# Fitting a minibinder to a putative restriction endonuclease domain

The surface this binder covers has three parts: a stretch near the target's N-terminus, a hydrophobic strand, and a helix bearing charged side chains. The target is a putative restriction endonuclease domain-containing protein, and the binder is a 65-residue minibinder.

Target sequence: MLLSFTERHGPWTVDELHRLPDDELNRYEIDDGVLIVSPRPSSPHQAALLELAVLLRGPARAAGLEVLPEVEVVTDRRDDWLKVPDIAVVAWDAFDSEPQEYQAADVALVAEISGSRQSRNRDFGEKLDAYAEAGIEHYWVLELVPVPKLTVFELVDGTYKQIAASGELIKLGRPFPVEIDPGRLTRPRRD

Starting binder: MSKDDLMIIREYNEDGELERIIIGPPLQYKMENGTYRPATPEEIEASRERMKEHLKDYPNLRLDD

Computed backbone of the complex, before any changes:
């Protein structure tokens, strides 16, 4: 963590976050005991999120998984960790229980969409480490700028290995058979 | 808990738009018996001064008053 607040105090916890008043305008996360409040993403970010989720939905369901936008993900290993990934692909029996938040053990894939240099630095830095620590097997980062590019990580022995990084068609067998063309996830920019 | 007890930092992206708000927990110290005591006003001010100095290296981060 670039900034550390925990040196002298107990951290923010999931229970404390859930006691905060409801805020439908912002997204709340806990990053190693630090509370992170994020505004709604841009329209290009939301559009790319929708296109990726739609692309994944059929293949995921064929594999017994459900594609969900912006759900809370926690671990039972620590109470100072909560993420709200842009996309989480979760096990159907977890989905069927209608939980308030998902355990990382029930999440097959997390995808983050990066629309800024700051979000890119986090998605390839601290978030990559956080999702690996949580044991999530598949982690994708979709960069929107300067051109659409998908980077695919798979967890191997506790760390992510980059399986693919391309702006061109990517064919994967894991977590399920799927083909992703990053250029089809965004509208062409106007000149 | 008072708003003044929180370390609140705003992060801005390259376009000058708000990227996120970073909120530390209240400045408290864990005692040997497992309970917490709140920071004194002097400890809070010292913590804010240390953070303000740290943030000089990060121009996109601004300490909230």
């Amino acid at each position: 963590m670039l900034l550390s607040f925990t040196e002298r105090h107990g951290p923010w916890t999931v229970d404390e976050l859930h006691r905060l008043p409801d805020d439908e305008l912002n997204r709340y996360e806990i990053d190693d005991g630090v509370l992170i409040v994020s505004p709604r993403p841009s329209s290009p970010h939301q559009a790319a999120l929708l296109e990726l989720a739609v692309l994944l939905r059929g293949p995921a369901r064929a594999a017994g998984l459900e594609v969900l936008p912006e759900v809370e993900v926690v671990t039972d290993r620590r109470d100072d960790w909560l993420k709200v990934p842009d996309i989480a692909v979760v096990a159907w029996d977890a989905f069927d229980s209608e939980p308030q938040e998902y355990q990382a053990a029930d999440v097959a894939l997390v995808a983050e969409i990066s629309g800024s240099r700051q979000s890119r630095n986090r998605d390839f830095g601290e978030k990559l480490d956080a999702y690996a620590e949580a044991g999530i097997e598949h982690y994708w980062v979709l960069e929107l700028v300067p051109v659409p590019k998908l980077t695919v990580f798979e967890l191997v022995d506790g760390t992510y290995k980059q399986i693919a990084a391309s702006g061109e068609l990517i064919k994967l067998g894991r977590p399920f058979p799927v083909e992703i063309d990053p250029g089809r996830l965004t509208r062409p920019r106007r000149d | 808990m008072s708003k003044d007890d929180l370390m609140i930092i705003r992060e801005y992206n390259e376009d000058g738009e708000l990227e996120r708000i970073i909120i530390g927990p209240p400045l408290q110290y864990k005692m040997e018996n497992g309970t917490y005591r709140p920071a004194t006003p002097e400890e809070i001010e010292a913590s804010r001064e240390r953070m303000k100095e740290h943030l000089k290296d990060y121009p996109n981060l601004r300490l909230d008053d």

All structures and binding outcomes here come from a prediction model rather than from measurement. Each candidate makes substitutions in the incumbent, the best binder so far, and is compared with it.

## 1. M7I+N60Q

Binder M7 rests against target F5, while N60 grazes target Q118. Here M7I+N60Q keeps predicted binding about steady, and the incumbent stays. I7 still meets F5, and Q60 makes no lasting contact, suggesting that either hydrophobic side chain serves at position 7.

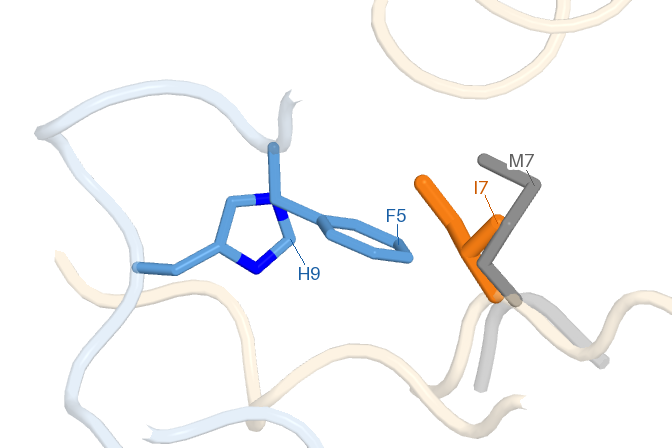
M7I near target F5 and H9, with the old side chain gray, the new one orange and target residues blue. In every panel, a dashed line is a polar contact in that particular model; the description keeps to bonds found in a majority of the models.

## 2. N13E+E19I+P25F

Binder N13 brushes target Q118. E19 hydrogen-bonds to target S116 and forms a salt bridge with R122, while P25 nestles among target F5, H9, P11 and W12. Should the binder carry all three substitutions, its predicted affinity falls sharply. No reliable pose emerges, so contacts cannot assign the blame.

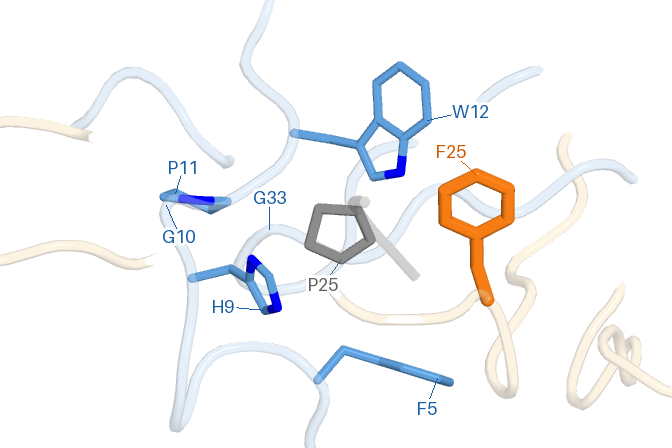
P25F laid onto the earlier design's pose, near target F5, H9, P11 and W12.

## 3. I22K

Binder I22, in the second strand, lies against target F5 and I36. Per the model, I22K probably impairs recognition severely. K22 keeps only the I36 contact, and several contacts elsewhere disappear. A charged side chain is likely a poor fit for this hydrophobic patch.

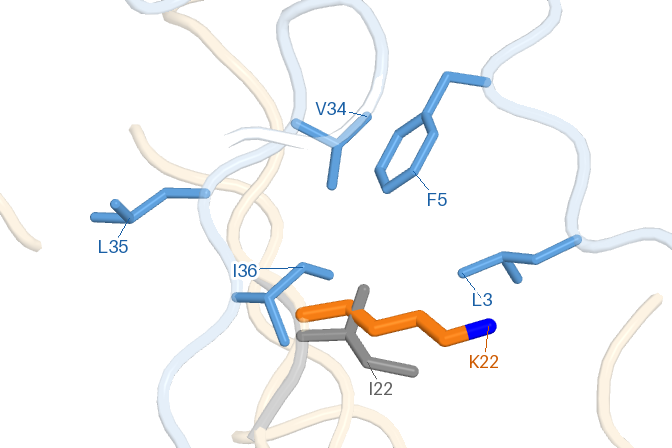
I22K beside target F5 and I36.

## 4. R20I

Binder R20 touches target I36 and the like-charged R122, and forms a salt bridge with E126. What R20I does to predicted binding is weaken it. I20 contacts target I36, S38 and R122, but this packing apparently cannot replace the salt bridge.

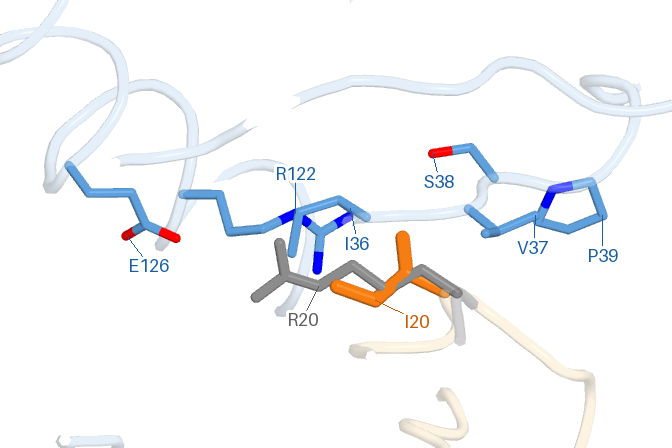
R20I among target I36, S38, R122 and E126.

## 5. E14D

E14, in a binder loop, leans on target R117. As a variant of the incumbent, E14D is a stronger predicted binder, and it is carried forward. D14 forms a salt bridge with R117 and a hydrogen bond to target Q118. The shorter side chain seems to position the same negative charge better.

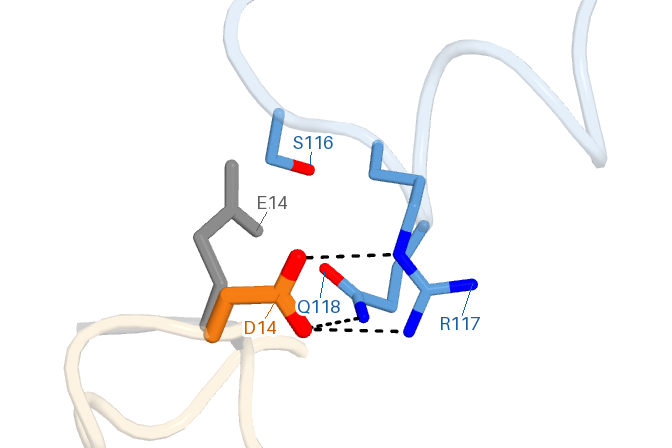
E14D beside target R117 and Q118.

## 6. I23L+P25S+Y36F

Binder I23 holds target W12 and L35 through packing and backbone hydrogen bonds. P25 covers target H9 through W12, and Y36 skims target H9 and G10. Here the trio greatly lowers predicted binding. The model finds no dependable pose, leaving the individual effects unresolved.

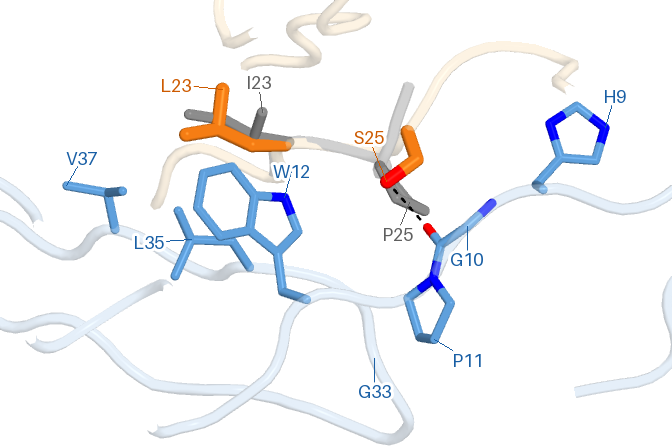
P25S and I23L near target H9, W12 and L35.

## 7. R20H

Binder R20 still pairs with target E126. Should the binder carry R20H, its affinity is expected to fall. H20 hydrogen-bonds to target S38 and R122, but the E126 salt bridge goes, as does the one between binder E19 and R122. The new bonds probably do not repay those losses.

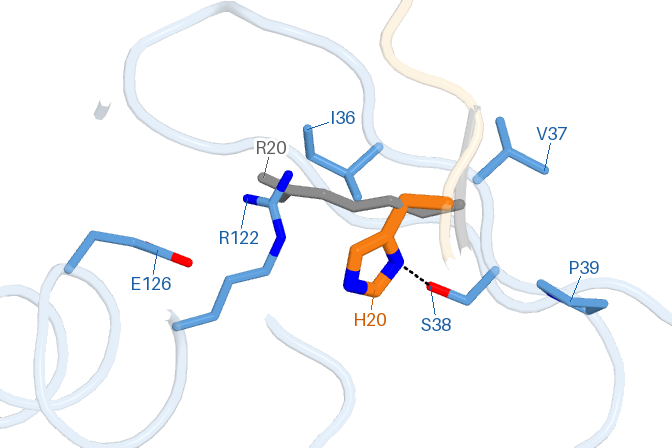
R20H among target S38, R122 and E126.

## 8. Q28R

Binder Q28, in the third strand, only skirts target E7 through G10. Per the model, Q28R probably leaves recognition about intact, and it is not kept. R28 settles against G10 while contacts with target L2, L3 and E7 fade elsewhere, perhaps an even trade.

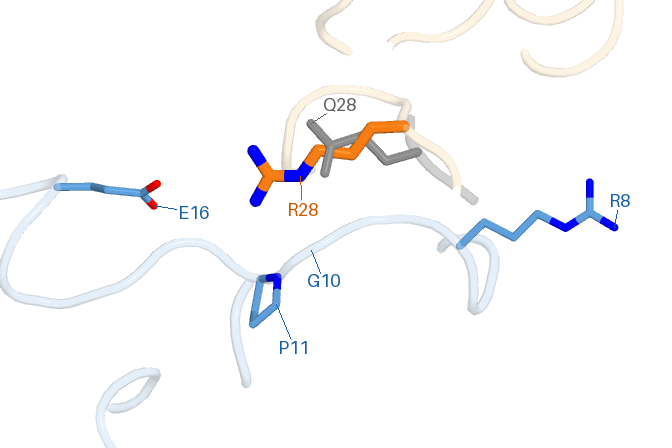
Q28R near target R8 and G10.

## 9. D14P+I21E

Binder D14 engages target R117 and Q118, and I21 pairs its backbone with target V37. What D14P+I21E does to modelled binding is weaken it drastically. No trustworthy pose remains. Losing the aspartate or placing a charge beside V37 could each be responsible.

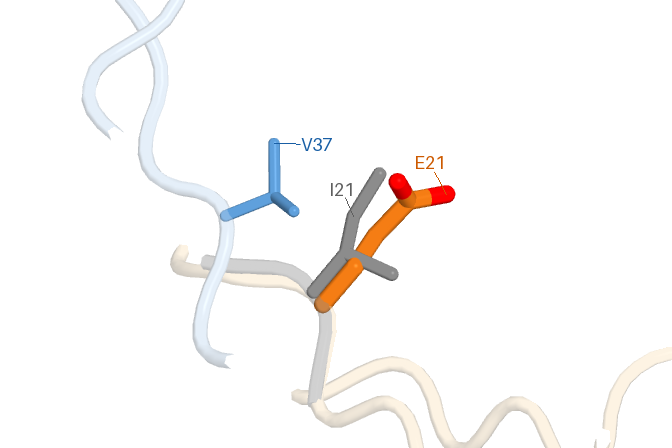
I21E beside target V37.

## 10. M7Q+E19Q+R20K

Binder M7 touches target F5, while E19 and R20 form salt bridges with target R122 and E126, respectively. This variant of the incumbent is a far weaker predicted binder. It cannot be placed reliably on the target. Neutralizing E19 is a plausible cause, but the other substitutions may contribute.

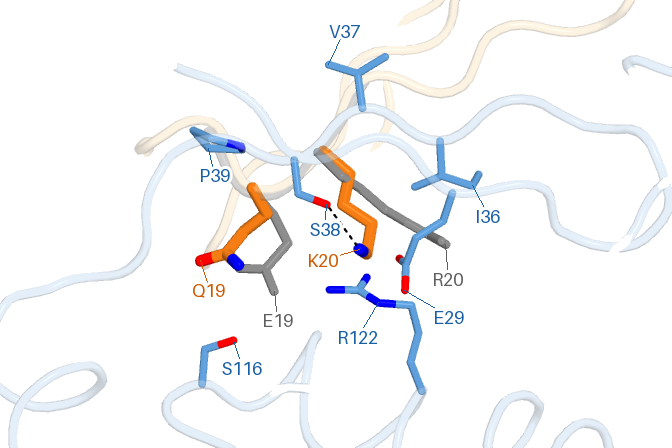
R20K and E19Q near target I36, S116 and R122.

## 11. G24I+P25N+K30R

Binder G24 hydrogen-bonds through its backbone to target W12, P25 lies along target H9 through W12, and K30 grazes target R8. Here G24I+P25N+K30R raises predicted binding, and the candidate becomes the incumbent.

I24 rests on target H9, N25 hydrogen-bonds along H9 through W12, and R30 pairs its backbone with target T6. The added hydrogen bonds may outweigh packing lost at target L3 and F5, though no single substitution can take the credit.

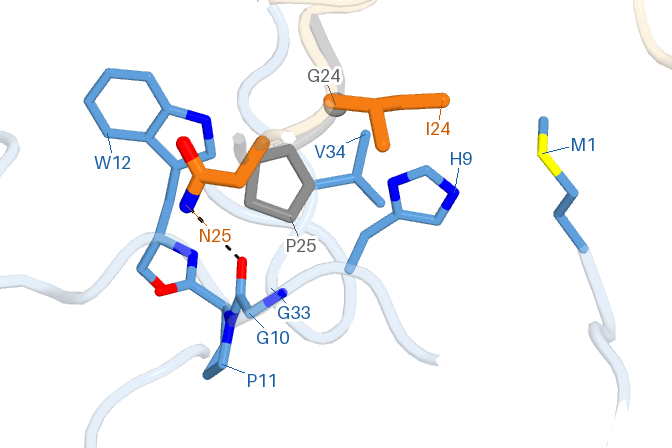
P25N and G24I beside target H9, G10, P11 and W12.

## 12. E19R

Binder E19 now hydrogen-bonds to target S116 and the S119 backbone, besides pairing with R122. Should the binder carry E19R, its predicted affinity drops steeply. R19 merely brushes target S38, P39 and S116. Reversing the charge likely turns attraction to R122 into repulsion.

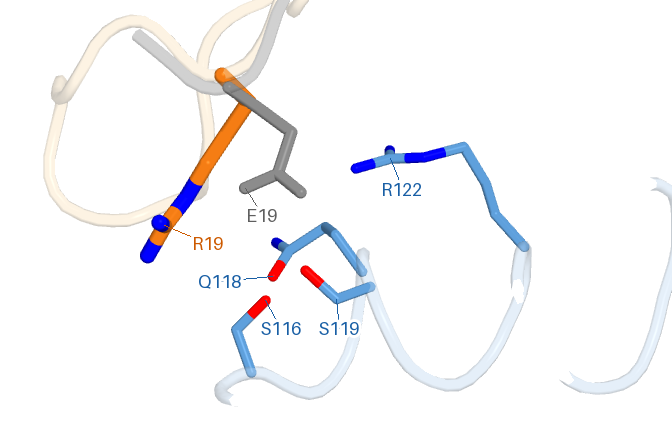
E19R near target S116, S119 and R122.

## 13. E19Y+R20N+L27F

Binder E19 and R20 form salt bridges to the target helix, and L27 contacts target E7 and H9. Per the model, this combination probably impairs recognition greatly. Y19 packs against the helix and N20 hydrogen-bonds to target S38, but the salt bridges vanish and F27 finds no stable partner. Any of these losses could matter.

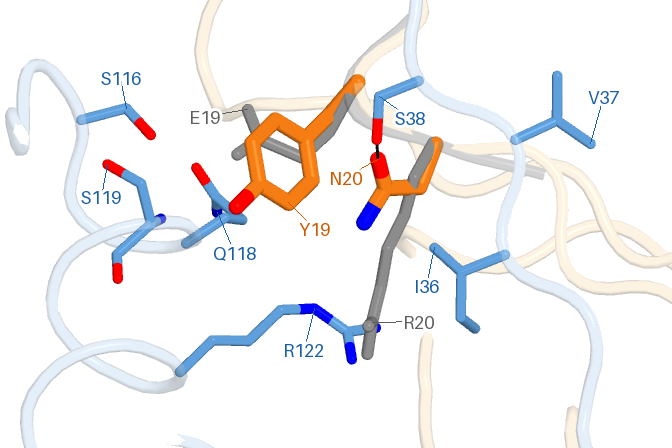
E19Y and R20N near target S38, Q118 and R122.

## 14. E19A+I23W

Binder E19 bonds to target S116, S119 and R122, while I23 sits against target W12 and L35. What E19A+I23W does to computed binding is weaken it substantially. W23 keeps those neighbors and adds target V37, whereas A19 hardly reaches the target. The lost glutamate looks responsible, although tryptophan's bulk may also hurt.

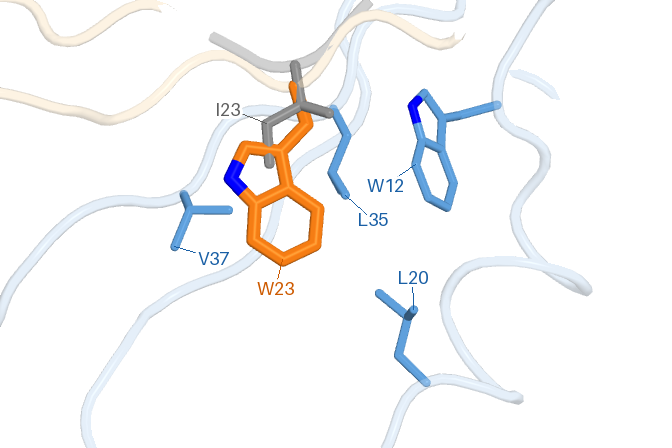
I23W among target W12, L35 and V37.

## 15. I23L

Binder I23 fits its branched side chain against target W12 and L35. As a variant of the incumbent, I23L is a much weaker predicted binder. L23 keeps the backbone hydrogen bonds but stops packing against W12, and binder N25 loses its bonds to target H9, P11 and W12. Leucine and isoleucine are isomers, so shape appears to matter here.

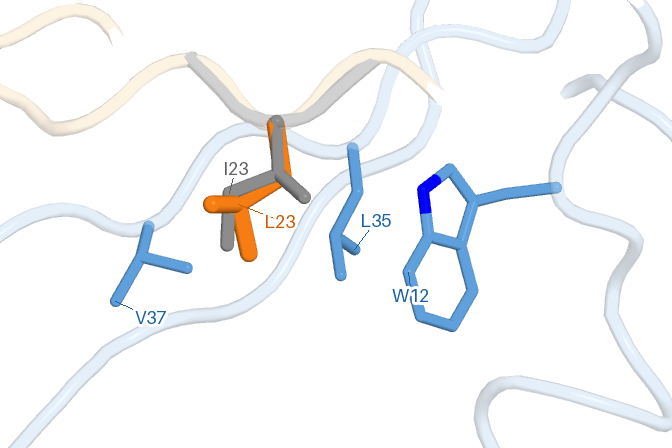
I23L beside target W12 and L35.

## 16. Y36W+H54N

Binder Y36, in the fourth strand, touches target R8, while H54, in the binder's helix, has no persistent contact. Here Y36W+H54N raises predicted binding, and both substitutions are kept. W36 spreads across target T6, E7 and R8, and N54 just reaches target M1. The larger ring is a plausible explanation, but it is not tested alone.

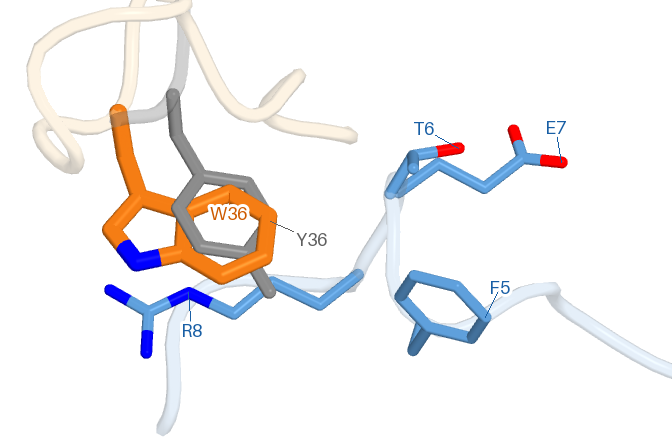
Y36W alongside target T6, E7 and R8.

## 17. L27D+Q28P

Binder L27 now contacts target L3, R8 and H9, and Q28 pairs its backbone with R8. Should the binder carry L27D+Q28P, its affinity is expected to plunge. Both new residues make only glancing contact, and binder N25 loses several hydrogen bonds. Aspartate removes hydrophobic surface and proline lacks a backbone NH, so together they may undo the strand pairing.

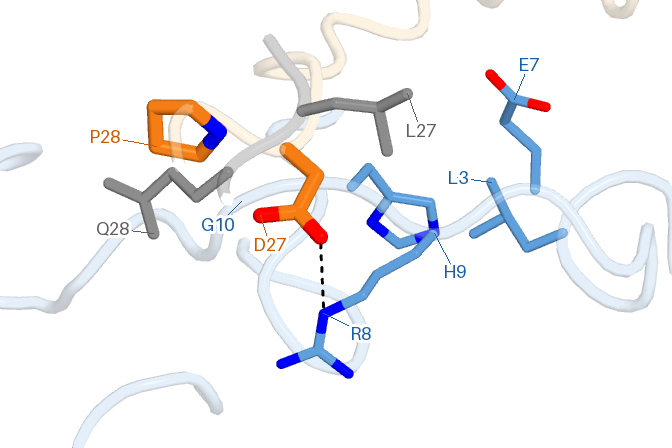
L27D and Q28P near target L3, R8, H9 and G10.

## 18. E19T+R20M+R50Y

Binder E19 pairs with target R122, R20 now pairs with target D31 and E126, and R50 skims target E7. Per the model, this candidate probably recognizes the target far less well. The pose shifts: T19 touches only target Q118, M20 only target I36, and Y50 meets target F5 and R8. Lost salt bridges, including those of binder E11 and D14, likely outweigh the new packing.

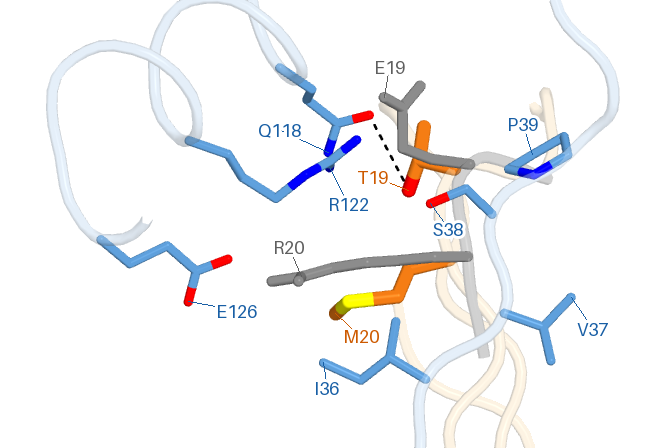
R20M and E19T near target I36, Q118, R122 and E126.

## The final design

The best design is candidate 16, which carries E14D+G24I+P25N+K30R+Y36W+H54N. It is predicted to bind far better than the starting design, and its interface is modelled with confidence.

Final binder: MSKDDLMIIREYNDDGELERIIIINPLQYRMENGTWRPATPEEIEASRERMKENLKDYPNLRLDD

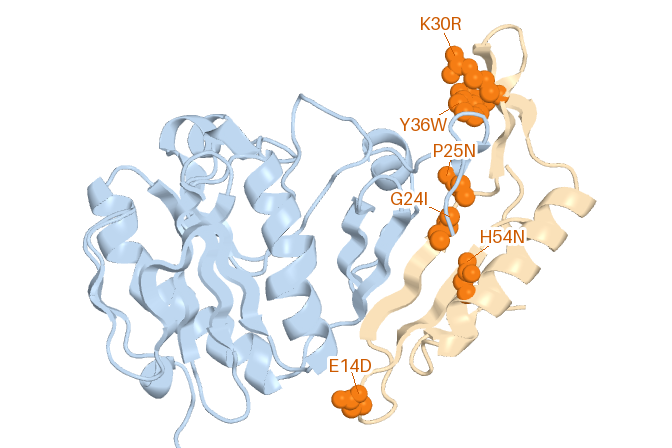
The final complex, with the target pale blue, the binder pale orange and side chains that differ from the start as orange spheres.

## What this target wants

At the target helix, the predictions favor complementary charges: a short aspartate at binder position 14 for target R117, glutamates at 11 and 19 for target R122, and arginine at 20 for target D31 and E126.

Along the hydrophobic strand, they favor isoleucines at binder positions 21 to 23. These pair their backbones with target V37 and L35 and pack against I36, L35 and W12.

Near the target's N-terminus, the favored design combines backbone pairing from binder P26, Q28 and R30 with a hydrogen-bonding asparagine at 25, hydrophobic side chains at 24 and 27, and a broad aromatic ring at 36. The gains here come in groups, so individual contributions are less certain.

The predictions argue against replacing binder E19 or R20, putting a positive charge at 22, or reshaping I23, even to leucine. More tentatively, they also disfavor acids at 21 or 27 and proline at 28.